A leucine in a loop of the target, a YpoC-like domain-containing protein from Bacillales, lay beside a helical face bearing alanines and a phenylalanine. The starting nanobody covered both features, meeting the leucine with CDR1 and framework residues and the helical surface with all three CDRs. The structures and binding outcomes described here were all computed, and none was measured.

Target sequence: MSERHFPLDTVFNQWYSEKDGIAKFFRDRNTQAARAPMKKHIANFFAVLFEINNLQLNNSDEVIEQVDKLKIKPINSKERLSFLIESPTHYHSFIQLSEMFEELEKQYRKLLAIEQNKTRITDQ

Starting nanobody, numbered sequentially rather than by an antibody scheme: QVQLQESGGGLVQPGGSLRLSCAASGTDLEFTFMGWYRQAPGKERELVASIASDVYSAYAESVEGRFTISRDNVKNTLYLQMNSLKPEDTAMYYCRDLLSSSWGQGTQVTVSS

Here is the predicted structure of the unmutated complex.
Amino acid sequence: MSERHFPLDTVFNQWYSEKDGIAKFFRDRNTQAARAPMKKHIANFFAVLFEINNLQLNNSDEVIEQVDKLKIKPINSKERLSFLIESPTHYHSFIQLSEMFEELEKQYRKLLAIEQNKTRITDQ
Amino acid sequence: QVQLQESGGGLVQPGGSLRLSCAASGTDLEFTFMGWYRQAPGKERELVASIASDVYSAYAESVEGRFTISRDNVKNTLYLQMNSLKPEDTAMYYCRDLLSSSWGQGTQVTVSS
Repeated sequence: MSERHFPLDTVFNQWYSEKDGIAKFFRDRNTQAARAPMKKHIANFFAVLFEINNLQLNNSDEVIEQVDKLKIKPINSKERLSFLIESPTHYHSFIQLSEMFEELEKQYRKLLAIEQNKTRITDQ
Repeated sequence: QVQLQESGGGLVQPGGSLRLSCAASGTDLEFTFMGWYRQAPGKERELVASIASDVYSAYAESVEGRFTISRDNVKNTLYLQMNSLKPEDTAMYYCRDLLSSSWGQGTQVTVSS
């Protein structure tokens, strides 16, 4: 099995370790300081989202237009991600990104549990 | 407005190496999702490598182990180091900002004896 091992847990862990600091920037109305970490985690979210779905970006279609094709994704992902790209320093964007990370992680953990159950079913 | 400028292409013998550069303006590469694509004659563009922030990079199977994507955040420049080049790597190579869908103009890589 020569599959690549992607750092999916690293992306989730980085978000959870940094999100409270980002929340403080917004509480303090320091949206300028929030810009860099918000853009970083939006890019990381897209990378993990596509990796979880095993979707290769092989064509020249816009990335946002490919979101609707994904099977494992937060509810209303295309609209929510479009807003994140356009308005990364808006407090609503921080709330959406935080919820989207939680939603995506739940679906990912569910997928892993299903795969584990399939391998255990061979013991009948 | 995001602007991307590729350079570093050329003619090289099989087994040789090239390093492509993509200079970016209007965006900070440190905080973006970037990719290198290539288009061989008569074929569709294909993603060969991608990078997001400092925690994620991925490669097409056909180039894995031979190509390395990286970036220099001080120079705001994306790189593709291409080693052990083969004739099938002959293509126009493009960098792309995947979130803004911006493309560079491309740089030609030709691998020929």

## Variant 1: S53G

Ser53 in the binder's CDR2 hydrogen-bonded to target Asn44. With S53G, predicted binding was improved, and the variant became the parent sequence. Gly53 only grazed target Lys40 and Asn44, but binder Asp54 gained a salt bridge to that lysine and binder Val55 reached target Val11. Removing the side chain probably let its neighbours settle closer.

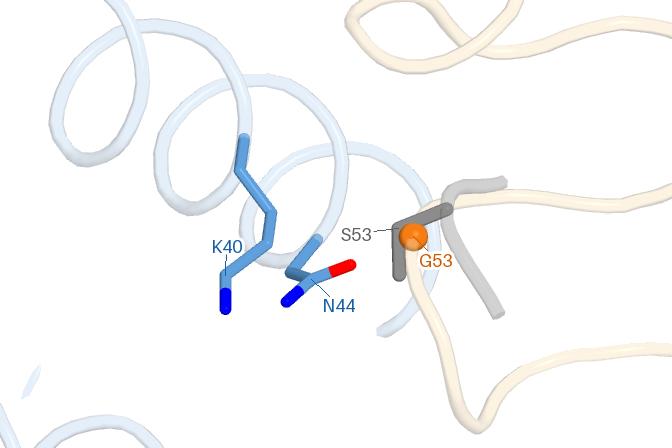
S53G is shown with the old side chain in gray, the new residue in orange, and target Lys40 and Asn44 in blue. These views use one predicted model apiece and draw its polar contacts as dashes; the text goes by what most predictions agree on, which may be fewer bonds.

## Variant 2: F31W/V55Y

Binder Phe31 lay against target Ala36, Lys39 and Lys40, and Val55 against target Thr10 and Val11. Enlarging both was predicted to weaken binding greatly. Trp31 kept the same partners and Tyr55 met target Pro7 and Thr10, but the nanobody shifted, and its framework Tyr37 lost target Leu57 and Asn58. Added bulk at either position may have displaced it.

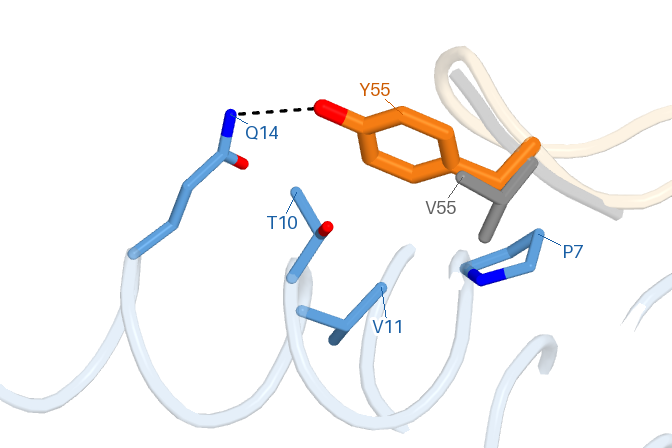
V55Y is shown near target Pro7, Thr10, Val11 and Gln14, with the old binder overlaid on the new pose.

## Variant 3: S57N/L98S

Binder Ser57 had no stable contact, whereas Leu98 in CDR3 rested on target Leu57 and Val63. The double mutant was predicted to bind more weakly. Asn57 merely brushed target Phe6, and Ser98 hardly reached the leucine's former partners. A small polar side chain probably covered that hydrophobic patch poorly, although S57N may have contributed.

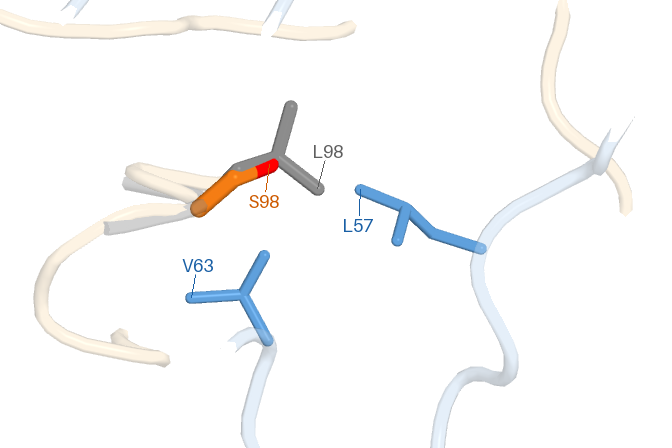
L98S is shown beside target Leu57 and Val63.

## Variant 4: T32V

Thr32 in CDR1 made only glancing contact with target Ala43. Replacing it with valine sharply reduced predicted binding. Val32 touched that alanine just as lightly, yet binder Tyr37 lost target Leu57 and binder Phe31 lost target Lys39. The contacts at position 32 itself did not explain the result.

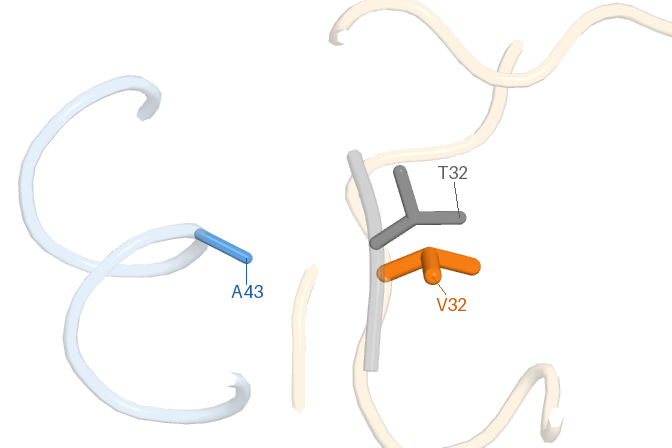
T32V is shown next to target Ala43.

## Variant 5: Y56I

Tyr56 in CDR2 sat against target Ala47 and hydrogen-bonded to target Glu51. Y56I was predicted to weaken binding. Ile56 touched target Phe6, Val11, Asn44 and Ala47 but had no hydroxyl for the glutamate, and binder Asp54 lost its salt bridge. Broader packing apparently did not repay the lost polar interactions.

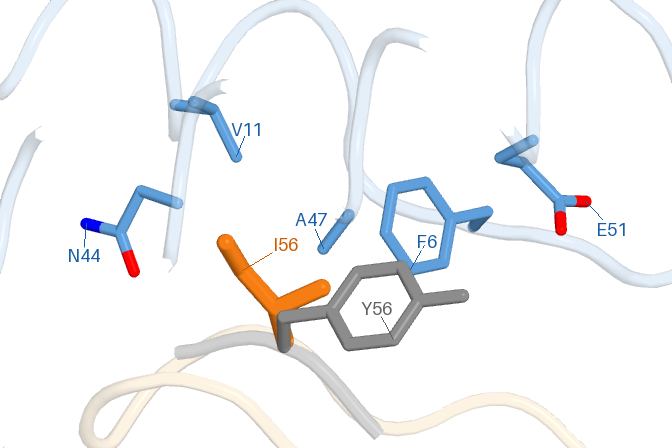
Y56I is shown among target Phe6, Val11, Asn44, Ala47 and Glu51.

## Variant 6: F33M/R96H

Phe33 in CDR1 covered target Phe46 and Ala47, while Arg96 in CDR3 hydrogen-bonded to the target backbone at Asn59 and Asp61. Predicted binding was much reduced by the paired mutations. Met33 retained both partners, but His96 made no lasting contact. Histidine was probably too short to reach the loop, though losing the aromatic ring at 33 could also have mattered.

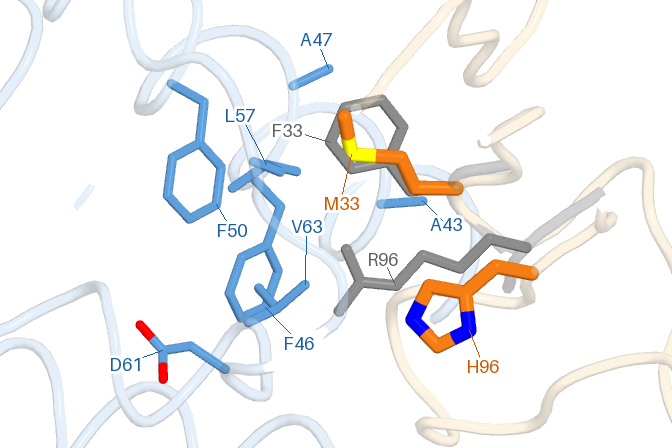
F33M/R96H is shown with target residues including Phe46, Ala47, Leu57 and Asp61.

## Variant 7: D54L/L98I

Binder Asp54 formed a hydrogen bond to target Gln14 and a salt bridge to target Lys40, and Leu98 contacted target Leu57 and Val63. This variant was predicted to bind far more weakly. Ile98 kept both contacts, whereas Leu54 only skimmed target Gln14, Lys40 and Asn44. Placing a hydrocarbon among these polar groups seemed the likelier cause.

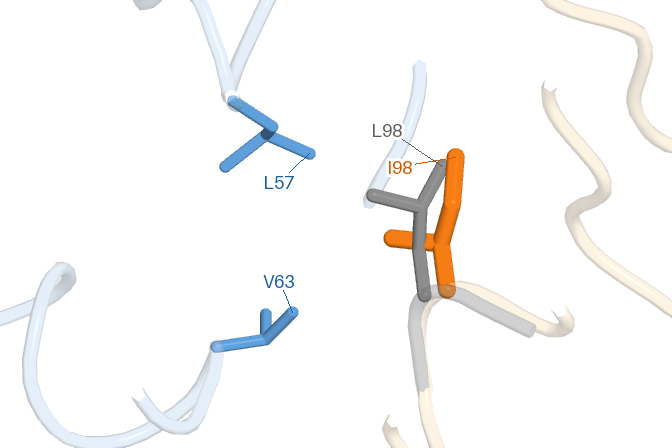
L98I is shown against target Leu57 and Val63.

## Variant 8: R96F/S101N

Both mutations fell in CDR3, where Arg96 bonded to the target backbone at Asn59 and Asp61, and Ser101 touched target Glu62 and bonded to the backbone of target Val63. Together they greatly reduced predicted binding. Phe96 leaned on that valine, Asn101 scarcely met the glutamate, and the binder moved, breaking framework hydrogen bonds to target Leu57 and Asn58. Phenylalanine's inability to replace the arginine's hydrogen bonds was a plausible reason.

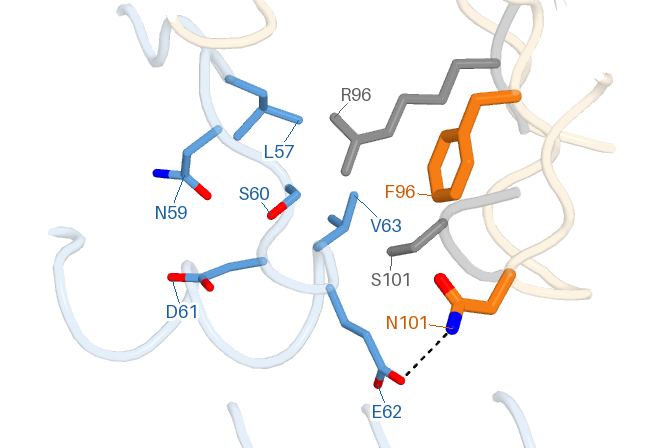
R96F/S101N is shown with target Leu57 and the stretch from Asn59 to Val63.

## Variant 9: F31V/L98I

Binder Phe31 contacted target Ala36, Lys39 and Lys40, and Leu98 contacted target Leu57 and Val63. With both mutated, the nanobody was predicted to bind more tightly and became the parent sequence. Val31 kept the same partners, Ile98 rested on target Val63, and binder Phe33 gained target Ala43. A smaller residue at 31 may have let CDR1 sit closer, but neither mutation was tested alone. The presence of L98I here also pointed to D54L as the liability in variant 7.

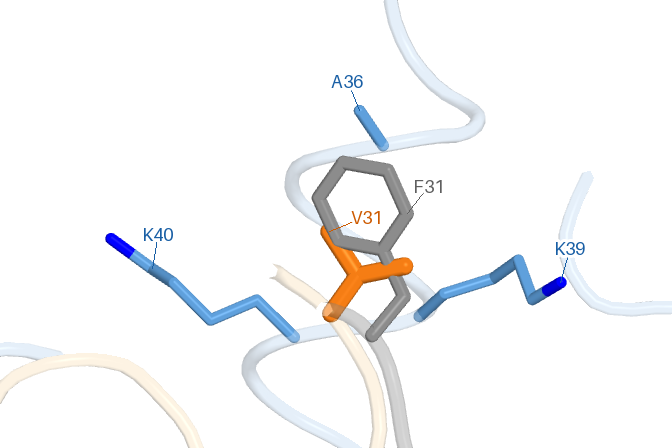
F31V is shown beside target Ala36, Lys39 and Lys40.

## Variant 10: D54T/V55S

In CDR2, Asp54 hydrogen-bonded to target Gln14, and Val55 lay on target Thr10 and Val11. Changing the pair was predicted to weaken binding substantially. Thr54 made only faint contact with target Gln14 and Lys40, and Ser55 had no consistent partner. The loop had apparently given up both a polar and a hydrophobic foothold.

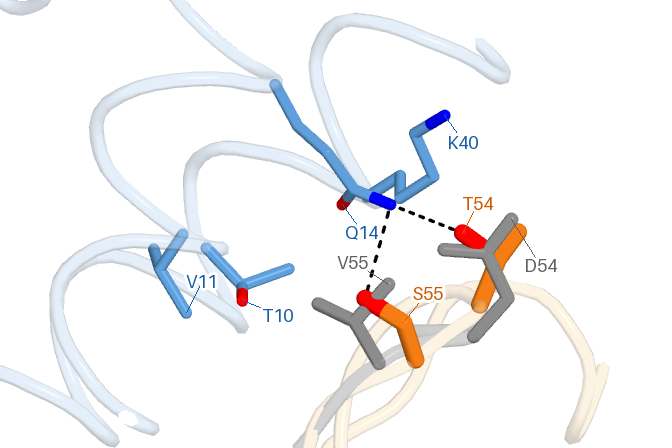
D54T/V55S is shown with target Thr10, Val11, Gln14 and Lys40.

## Variant 11: A52Y/G53T

Binder Ala52 sat against target Ala43, with Gly53 just reaching target Lys40 and Asn44. Predicted binding was strongly reduced when both were enlarged. Tyr52 met target Phe6, Asn44 and Ala47, and Thr53 brushed that asparagine, but the binder shifted and its Tyr37 lost target Leu57. There was probably too little room between CDR2 and the helix.

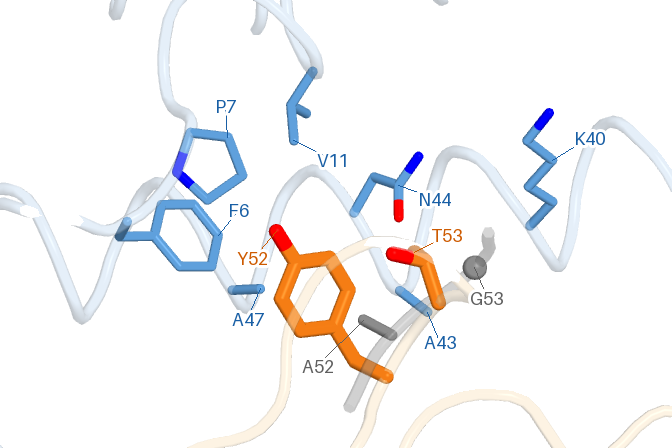
A52Y/G53T is shown with target residues including Phe6, Ala43, Asn44 and Ala47.

## Variant 12: I98R

Ile98 in CDR3 rested on target Val63. The arginine mutant was predicted to bind much more weakly. Arg98 lay against target Phe50 instead, while binder Phe33 lost its contact with target Leu57 and binder Tyr37 its hydrogen bond there. A long, charged side chain seemed ill suited to this nonpolar patch, consistent with the earlier serine variant.

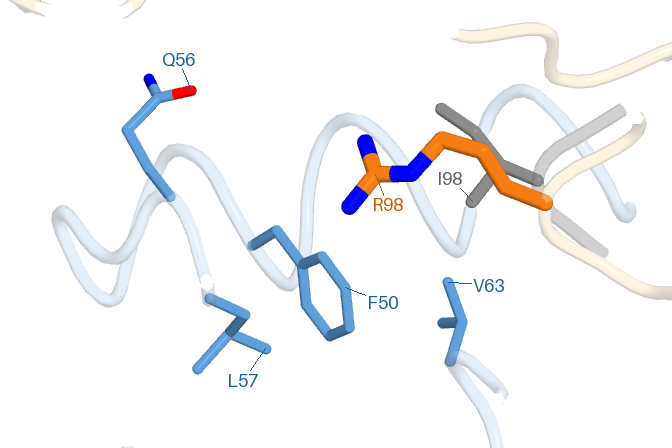
I98R is shown near target Phe50, Gln56, Leu57 and Val63.

## Variant 13: G53W/S101H

Binder Gly53 lightly touched target Lys40 and Asn44, and Ser101 contacted target Glu62. These mutations reduced predicted binding by a wide margin. Trp53 lay on the lysine, His101 met target Asp61 and Glu62, and the binder gained salt bridges to target Arg35 and Lys39. However, binder Asp54 lost target Gln14 and Val55 lost target Val11, suggesting that tryptophan pushed its neighbours away.

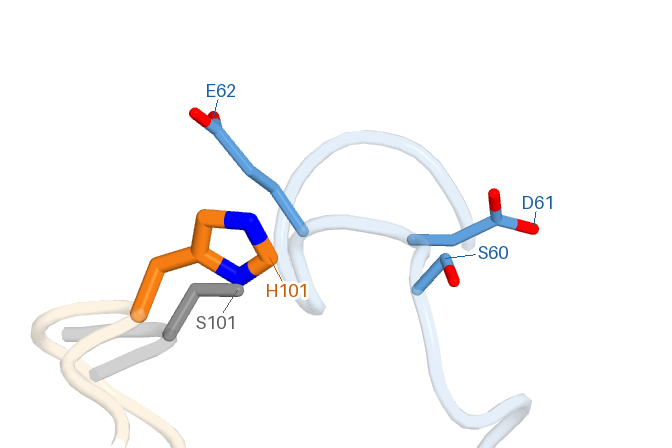
S101H is shown beside target Ser60, Asp61 and Glu62.

## Variant 14: V31W/F33D

In CDR1, Val31 touched target Ala36, Lys39 and Lys40, and Phe33 spanned target Ala43, Phe46, Ala47 and Leu57. The variant was predicted to bind far more weakly than the parent sequence. Trp31 lost target Lys39, Asp33 lost target Phe46 and Ala47, and the pose changed. A charge on the hydrophobic face was probably costly, although both variants containing Trp31 had shifted.

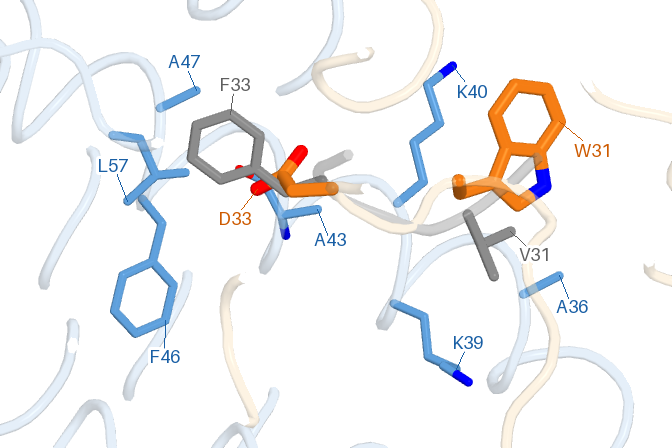
V31W/F33D is shown with target residues including Ala36, Lys40, Ala43, Phe46 and Leu57.

## Variant 15: F33Y/G53S

This pair added a hydroxyl to binder Phe33, which covered target Ala43, Phe46, Ala47 and Leu57, and restored serine at Gly53, which grazed target Lys40 and Asn44. Predicted binding was reduced. Tyr33 kept the ring's partners, and Ser53 brushed target Gln14 and Asn44. Binder Asp54 and Val55 lost the same contacts as with Trp53, again suggesting that a side chain at 53 hindered them.

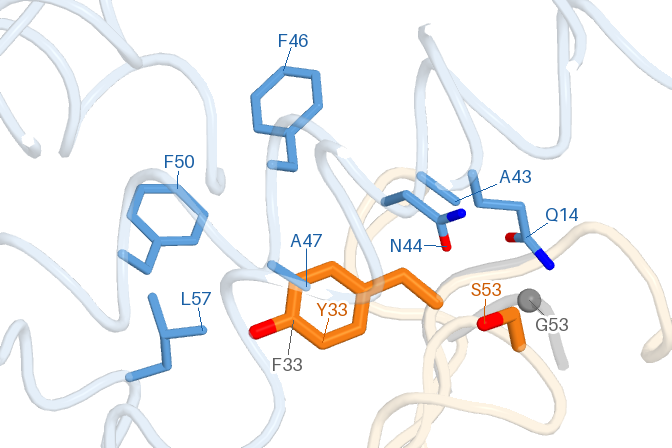
F33Y/G53S is shown with target residues including Gln14, Asn44, Phe46 and Leu57.

## Variant 16: F33I/L99F

Binder Phe33 bridged the target helix and target Leu57, while Leu99 in CDR3 touched target Ala43 and Phe46. Mutating both was predicted to weaken binding severely. Phe99 reached target Phe46, Val63 and Ile85, but Ile33 retained only target Ala43, and binder Tyr37 lost target Leu57 and Asn58. A ring at 99 apparently could not substitute for one at 33.

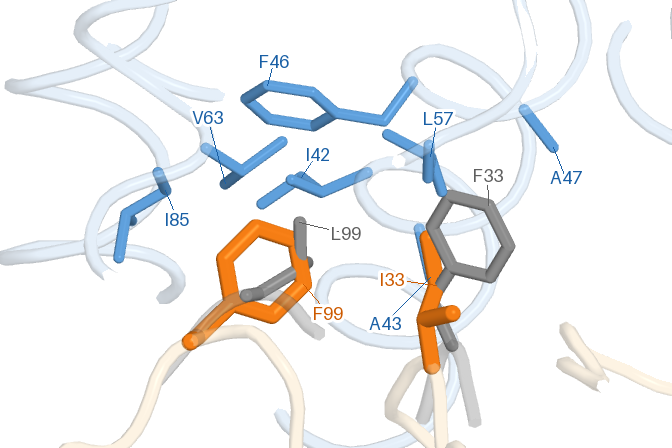
F33I/L99F is shown with target residues including Ala43, Phe46, Leu57, Val63 and Ile85.

## Variant 17: T32A/S101N

Binder Thr32 skimmed target Ala43, and Ser101 lay against target Glu62. Predicted binding was improved, and both mutations entered the parent sequence. Ala32 remained in marginal contact, while Asn101 kept the glutamate and added a hydrogen bond to the backbone of target Ser60. That bond may have helped, but T32A could also have contributed, and Asn101 had formed no such bond alongside R96F.

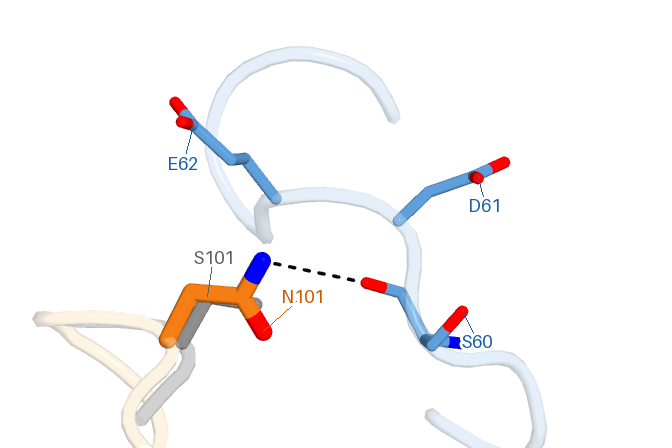
S101N is shown beside target Ser60, Asp61 and Glu62.

## Variant 18: A58G

Ala58 in CDR2 only just reached target Glu51. With glycine there, predicted binding was essentially unchanged, and the parent sequence was retained. Gly58 had no persistent contact, and binder Asn101 lost its bond to target Ser60, suggesting that neither the methyl group nor that bond was decisive.

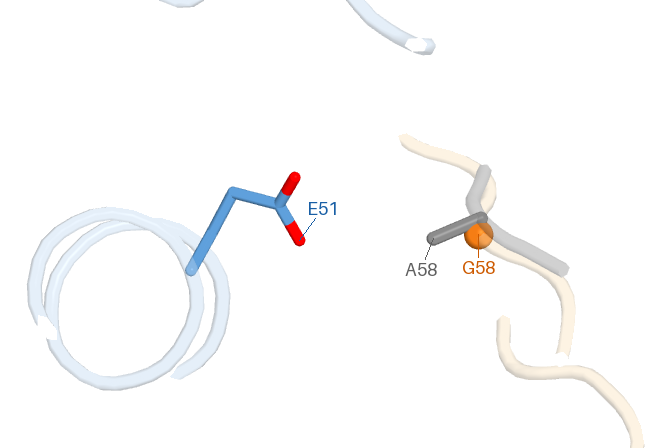
A58G is shown near target Glu51.

## What the predictions favored

The best design was variant 17, which carried F31V/T32A/S53G/L98I/S101N. It was predicted to bind far more tightly than the starting nanobody, with a confidently modelled interface.

Final sequence: QVQLQESGGGLVQPGGSLRLSCAASGTDLEVAFMGWYRQAPGKERELVASIAGDVYSAYAESVEGRFTISRDNVKNTLYLQMNSLKPEDTAMYYCRDILSNSWGQGTQVTVSS

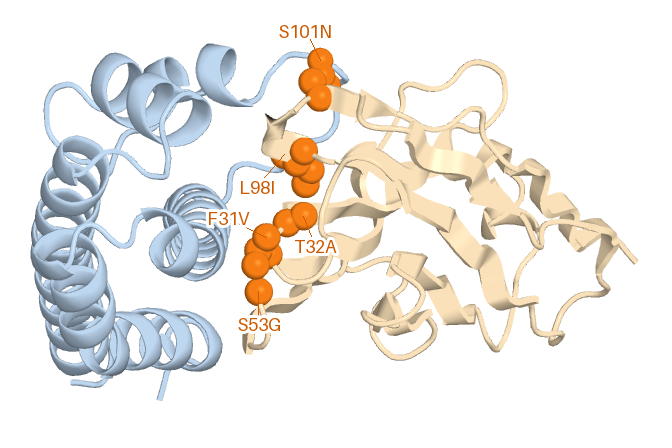
The final complex is shown with the target in pale blue, the binder in pale orange, and side chains that differ from the start as orange spheres.

The predictions favored a hydrophobic centre, with binder Phe33 spanning target Ala43, Phe46, Ala47 and Leu57, and aliphatic residues at 98 and 99 covering target Val63 and Phe46. Beside it, the target loop from Leu57 to Asp61 offered backbone hydrogen bonds to the binder's Tyr37, Arg96 and Asn101 side chains and its Leu47 backbone. Every variant that lost the bond between binder Tyr37 and target Leu57 was predicted to bind much more weakly.

Facing the helices, the favored binder residues were compact: valine at 31, alanine at 32 and 52, and glycine at 53. CDR2 also fared best with Asp54 for target Gln14, Val55 for target Thr10 and Val11, and Tyr56 for target Glu51. The predictions disfavored bulk at 52 and 53, tryptophan at 31, valine at 32, charge at 33 or 98, and removal of the hydrogen-bonding groups at 54, 56 and 96. Many of these preferences rested on paired mutations, so the firmest were those tested singly, at positions 32, 53, 56 and 98.